Designing a minibinder for a nuclear transport factor 2 family protein

The target is a nuclear transport factor 2 family protein from Betaproteobacteria.

Target sequence: MSNPSIEQPLTGRTLQATSHESECEAIRSIERTRLTALVEGNIKDARPIHASEFQLITPIGMTLSKDQYLGAISAGVLKYHAWDPKHIDVRLNGPVAVIRYQSSMEVTFGPHYIPRTEYWHTDIYESSEDTWQIVWSQATEIRPVD

Starting binder sequence: MISKSKSERIAIKVKKIIKEFEEFAKRKKKKMRKKGENNENLLDYLIFKLMLEYIYRVIERELR

Here is the predicted structure of the unmutated complex.
């Protein structure tokens, strides 16, 4: 065999798989950054992560726009005390990523404290000009069985 | 079927929640006026939405 010393990796499939996994991990990192900003009430950091047409869908089916959602946090009407995601599953297809994860979340709604509760989260990210932004977020409360 | 006493407990909780959110809104609007801000209608809207979300949560947990 004439090339035992040539260490050129077979790059087509390996690079494609690595690029896909790297992009999935980038999306997970953006979501963790988003949650940190929201818990800190850091609107400056949170705002660019949310697309201009962003919608939050609440557990009872109401919607909040980007300005309404971030405005509720900045006005102290909605306060996250903790938002701890478990593993974030990513389904990536071109410029669209759908993520799903469970979290433990602690929040105050106006004058009312809600102790840590478990949720499923389904979020949708879209890429434009190599920048990922969240376009939809929906949470569903996980209820204890029994 | 919801028992009458459970229905009465829910009604009492809901009335209390509404009053607490109204008081919260008054405090937030007072702070806004002191800072010269003029977003009271948006604030009322956001507080109302969160109140509905919270009331639904309370009722549903009582009906379990």
């Amino acid at each position: 065999m004439s090339n035992p010393s040539i260490e050129q990796p077979l790059t087509g499939r390996t690079l494609q798989a690595t690029s896909h996994e790297s992009e999935c991990e980038a999306i997970r990192s953006i979501e963790r950054t988003r949650l940190t900003a929201l818990v800190e009430g850091n609107i400056k950091d949170a705002r660019p992560i949310h697309a201009s047409e962003f919608q939050l869908i609440t557990p009872i089916g109401m919607t909040l726009s980007k300005d309404q959602y971030l405005g509720a946090i900045s006005a102290g009407v909605l306060k996250y005390h903790a938002w701890d995601p478990k593993h974030i599953d990513v389904r990536l297809n071109g410029p669209v990523a759908v993520i799903r994860y469970q979290s433990s979340m602690e929040v105050t709604f106006g004058p009312h404290y809600i102790p840590r509760t478990e949720y499923w989260h389904t979020d949708i990210y879209e890429s434009s000009e190599d920048t990922w932004q969240i376009v939809w977020s929906q949470a569903t409360e996980i209820r204890p069985v029994d | 079927m919801i028992s009458k006493s459970k229905s009465e407990r829910i009604a009492i909780k809901v009335k209390k929640i509404i009053k607490e959110f109204e008081e919260f809104a008054k405090r937030k609007k007072k702070k806004m006026r002191k800072k010269g801000e003029n977003n009271e209608n948006l604030l009322d809207y956001l507080i109302f939405k969160l109140m509905l979300e919270y009331i639904y949560r309370v009722i549903e947990r009582e009906l379990r």

All structures here are computer models, and all binding effects are predicted from them rather than measured.

Do the binder mutations Phe24Tyr, Ile47Phe and Glu60Gln undermine what the starting design already does well?

Result: Yes, predicted binding falls sharply. Originally, Phe24 on the binder's first helix and Ile47 on its second both touch target Val77, while binder Glu60 forms a salt bridge with target Arg143. The mutant cannot be placed reliably, so there are no new contacts to explain the loss.

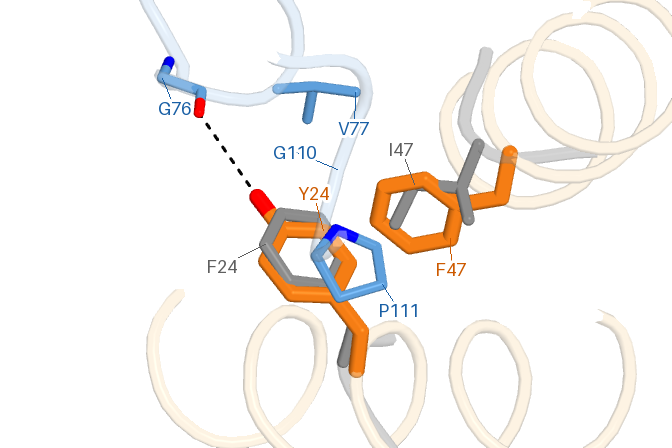
Phe24Tyr and Ile47Phe, with old side chains in gray, new ones in orange, and target Gly76, Val77, Gly110 and Pro111 in blue. Dashes in these pictures mark polar contacts in a single prediction; the text goes by what most predictions agree on, which may be fewer bonds.

Could Glu20Leu, Phe21Tyr and Lys28Ser cost the binder some of its grip?

Result: Yes, the modelled grip loosens greatly. Binder positions 20 and 28 lose their hydrogen bonds to target His112 and the Ala75 backbone, respectively. The new Tyr21 bonds to His112 instead, but the binder shifts, and its second helix trades several contacts for others. No single mutation can be blamed.

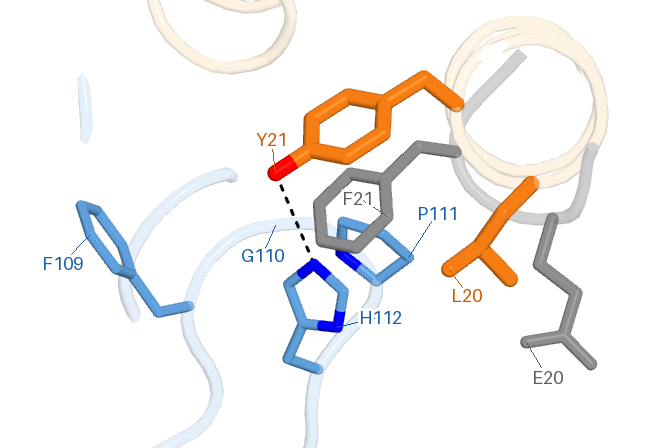
Phe21Tyr and Glu20Leu beside target Phe109, Gly110, Pro111 and His112.

If Leu46Gln were the only difference from the starting design, would binding remain the same?

Result: No, it is predicted to drop steeply. Binder Leu46 rests against Gln68 and Ala72 on a target helix. Glutamine replaces that packing with a hydrogen bond to the Gln68 backbone, and elsewhere binder Glu60 loses its salt bridge. A polar group is probably a poor substitute for nonpolar cover here.

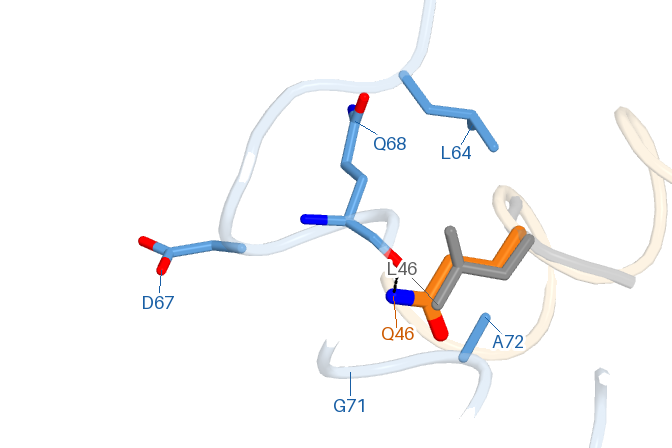
Leu46Gln near target Leu64, Gln68 and Ala72.

Do Phe24Leu, Tyr54Asn and Arg64His undermine the starting design?

Result: Yes, computed binding is far weaker. The mutant gives up two aromatic rings: Phe24, which lies against target Val77, Gly110 and Pro111, and Tyr54, which meets target His112 and Ile114. Replacing binder Arg64 might ease repulsion from target Arg143, but no dependable bound structure emerges, leaving each mutation's role uncertain.

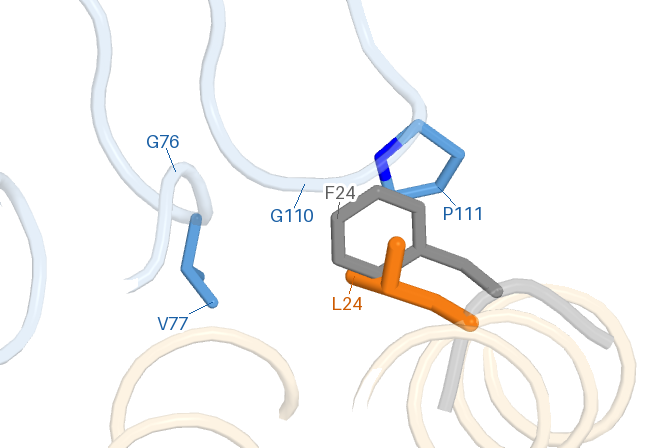
Phe24Leu with target Gly76, Val77, Gly110 and Pro111.

Could Lys49Val loosen the binder's hold on the target?

Result: No, the predicted hold stays about as before. Valine keeps lysine's contacts with target Met62 and Leu64 but cannot reproduce its hydrogen bond to the target's Thr63 backbone. Binder Tyr45 picks up that bond, which may compensate. The starting design remains the best design so far.

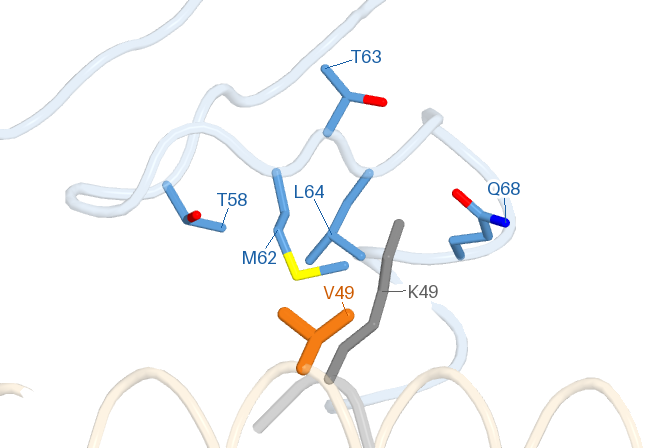
Lys49Val alongside target Met62, Thr63 and Leu64.

With Tyr56His as the only change, would binding remain the same?

Result: Yes, it is expected to stay about level. Either ring sits against target Ile60, suggesting that the smaller histidine is enough for this contact. The mutant is not carried forward.

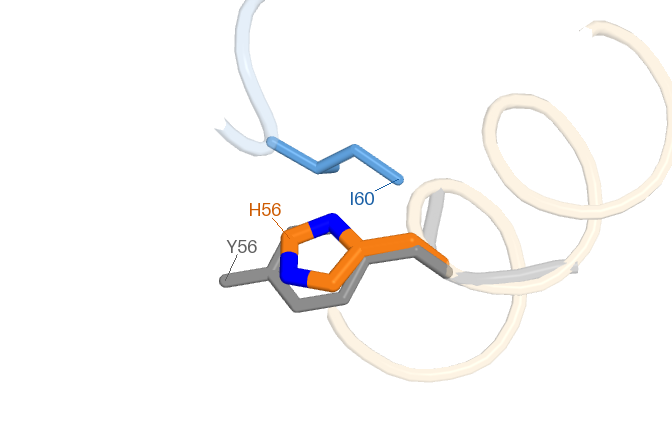
Tyr56His next to target Ile60.

Do Lys49Gln, Leu52Asn and Glu53Trp undercut the starting design's strengths?

Result: Yes, the predicted loss is large. Binder Glu53 hydrogen bonds to target Thr58 and the Ile60 backbone, whereas tryptophan occupies the area without making either bond. On the binder, Asn52 only grazes target Met62, and Gln49 loses touch with target Leu64. Both lost bonds and thinner packing could contribute.

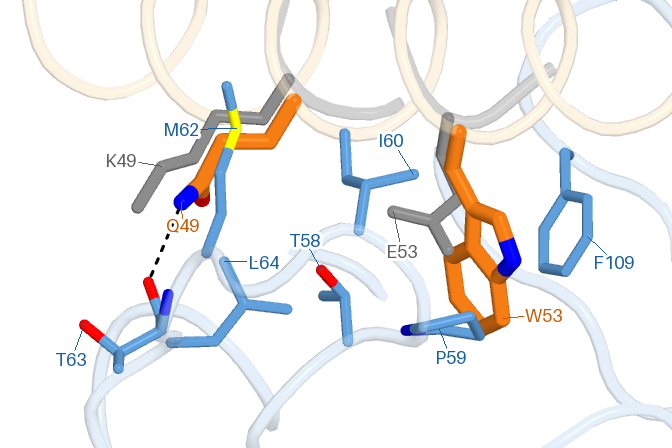
Glu53Trp and Lys49Gln among target Thr58, Ile60, Met62, Thr63 and Phe109.

Could Ile47Glu cost the binder some of its grip?

Result: Yes, the computed grip is far looser. Binder Ile47 makes a hydrophobic contact with target Val77, and with glutamate there the binder's placement becomes uncertain. The cost of burying a charge against a nonpolar side chain is a plausible cause, though no reliable structure confirms it.

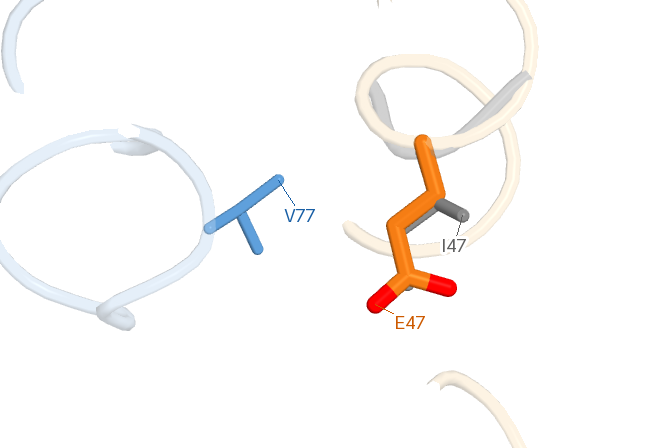
Ile47Glu beside target Val77.

If Leu52Ala were the only difference, would binding be unchanged?

Result: No, predicted binding decreases. Binder Leu52 leans on target Met62, while alanine's lone methyl group scarcely reaches that residue or neighbouring Ile60. This hydrophobic surface seems to need a longer side chain. The starting design is still the best design so far.

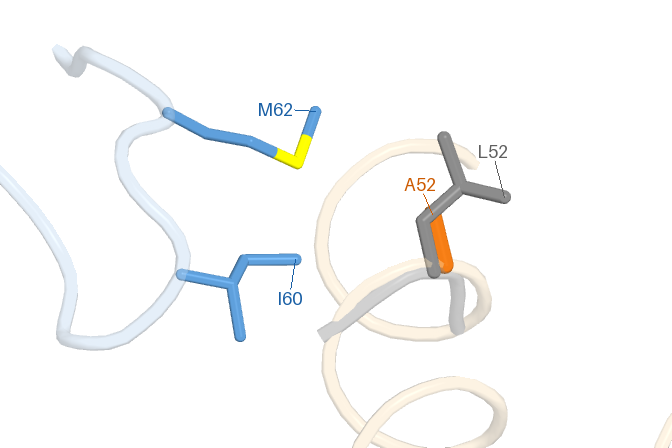
Leu52Ala with target Ile60 and Met62.

Do Glu20Asp, Lys49Val and Tyr56His undermine what the best design so far does well?

Result: No, they build on it, improving predicted binding. The shorter Asp20 keeps the hydrogen bond to target His112 and now also nestles against it. Val49 and His56 retain the packing seen in their single mutants, binder Tyr45 again bonds to the target's Thr63 backbone, and binder Leu50 reaches target Phe109. Since Lys49Val and Tyr56His are each neutral alone, the gain may come from Asp20 or from the combination. All three are carried forward.

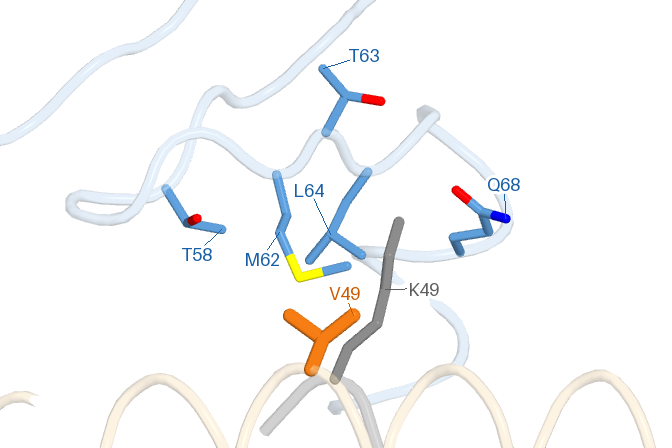
Lys49Val near target Met62, Thr63, Leu64 and Gln68.

Could Asp20Asn, Phe24Met and Tyr54Ser weaken this updated binder's grip?

Result: Yes, the modelled grip weakens drastically. Binder position 20 exchanges its bond to target His112 for a contact with target Pro111, which the new Met24 fails to reach. Binder Ser54 bonds to His112 but loses tyrosine's contact with target Ile114. Reduced aromatic cover of this target loop may matter, although the effects cannot be separated.

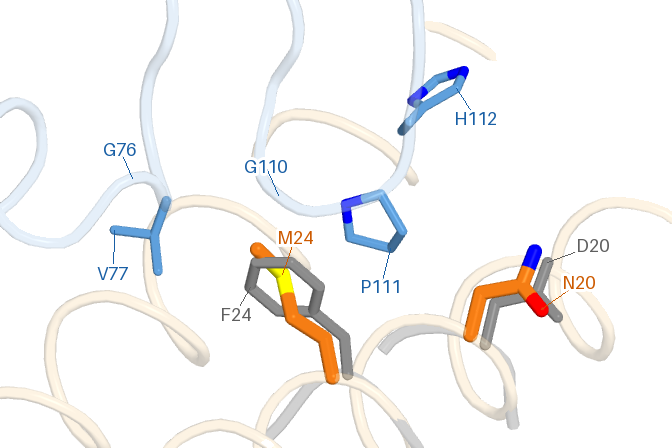
Phe24Met and Asp20Asn with target Val77, Gly110, Pro111 and His112.

If Leu50Phe were the only difference from the best design so far, would binding remain the same?

Result: No, it is predicted to increase. Phenylalanine keeps leucine's contacts with target Val77, Leu78 and Phe109 and extends to target Leu64. The larger ring appears to fill this hydrophobic hollow more completely. Elsewhere, binder Phe21 meets target Gly110, and binder Phe48 meets target Met62. This mutant becomes the best design so far.

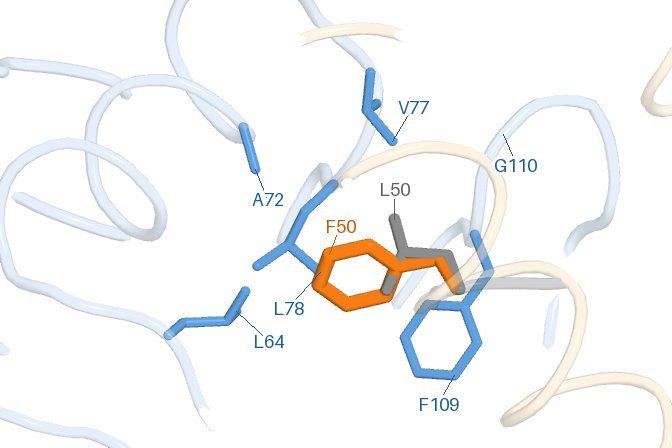
Leu50Phe among target Leu64, Val77, Leu78 and Phe109.

Do Tyr45Phe, Ile47Val and Glu60Met undermine that design?

Result: No, predicted binding roughly keeps pace. Lacking a hydroxyl, binder Phe45 loses the bond to the target's Thr63 backbone but gains contact with target Leu64. Binder Val47 still touches target Val77, while Met60 gives up the salt bridge to target Arg143. Added nonpolar packing may offset the lost polar links. These mutations are not kept.

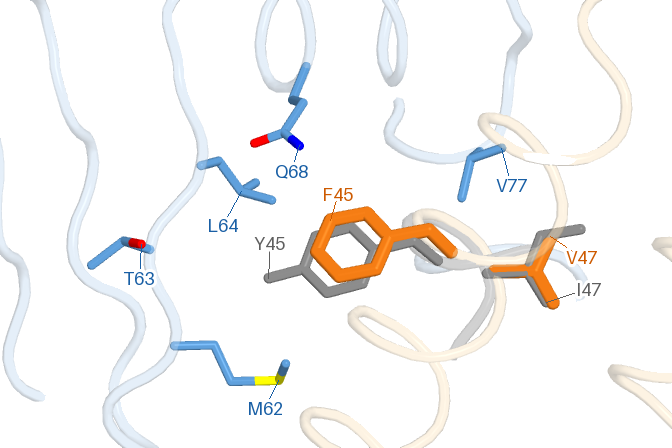
Tyr45Phe and Ile47Val near target Thr63, Leu64, Gln68 and Val77.

Could Ala11Ile, Asp20Glu and Phe50Ala cost the binder some of its hold?

Result: Yes, the predicted hold loosens. Binder Ala50 only brushes target Val77 and Phe109 and no longer reaches target Leu64 or Leu78. Binder Glu20 keeps the bond to target His112 without aspartate's packing, and binder position 11 has no stable target contact in either form. The emptied hollow is the likeliest cause, though this mutant does not isolate it.

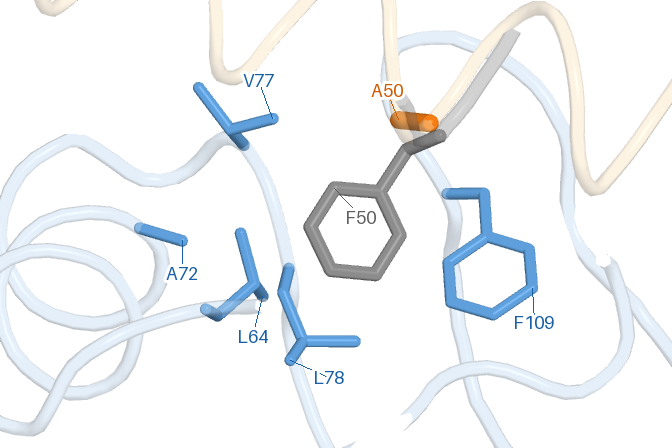
Phe50Ala among target Leu64, Val77, Leu78 and Phe109.

If Glu22Lys, Tyr45Phe and Glu60Met were the only differences, would binding remain the same?

Result: Yes, computed binding is about equal. Neither residue at binder position 22 steadily engages the target. Binder Phe45 trades tyrosine's hydrogen bond for contacts with target Met62 and Leu64, perhaps an even exchange, and binder Met60 just skims target Arg143. The best design so far stands.

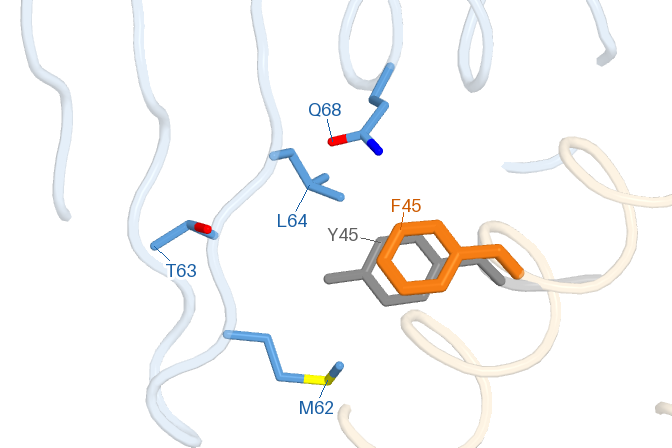
Tyr45Phe beside target Met62, Thr63, Leu64 and Gln68.

Does Glu60Met alone undermine the best design so far?

Result: No, it keeps pace in the predictions. The salt bridge to target Arg143 gives way to packing and a backbone hydrogen bond with the same residue. The charge pair therefore looks replaceable, but with no clear gain, Glu60 stays.

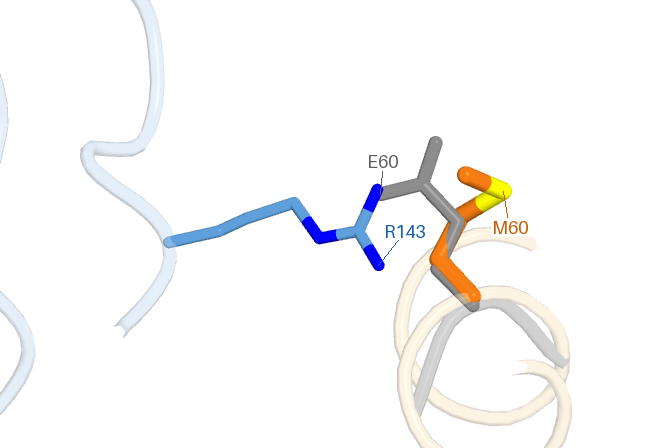
Glu60Met next to target Arg143.

The best design overall carries Glu20Asp, Lys49Val, Leu50Phe and Tyr56His. It is predicted to bind far better than the starting design, and its interface is modelled with confidence.

Final binder sequence: MISKSKSERIAIKVKKIIKDFEEFAKRKKKKMRKKGENNENLLDYLIFVFMLEYIHRVIERELR

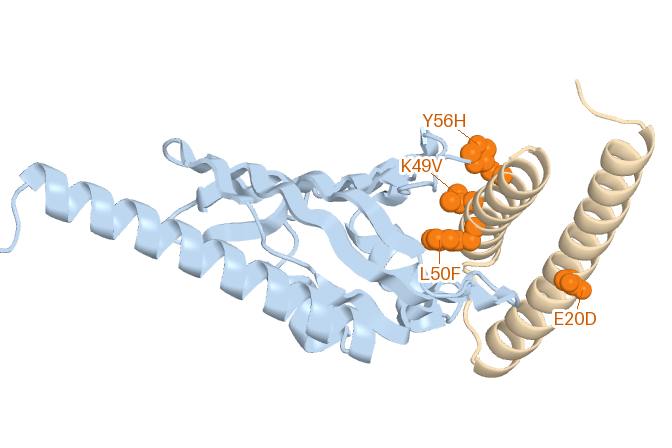
The final complex, with the target in pale blue, the binder in pale orange and the side chains that differ from the start as orange spheres.

Against this target, the predictions favor a hydrophobic face on the binder's second helix, centred on a large ring at position 50 that spans target Leu64, Val77, Leu78 and Phe109. Around it, they favor leucine at 46 against target Gln68 and Ala72, isoleucine or valine at 47 against target Val77, and leucine at 52 against target Met62.

The favored design also covers the target loop from Phe109 to Ile114 with aromatic Phe21, Phe24 and Tyr54, and makes hydrogen bonds from its Asp20 to target His112 and from its Glu53 to target Thr58 and the Ile60 backbone. Support for those choices comes only from combined mutations. Binder Arg57 pairs with target Glu141, but its importance is untested.

Binder positions 45, 49, 56 and 60 look more forgiving, accepting phenylalanine, valine, histidine and methionine, respectively. The predictions argue against putting polar or charged groups at 46 or 47 and against shrinking 52. With less certainty, they also discourage shrinking 50 or removing the rings at 24 and 54.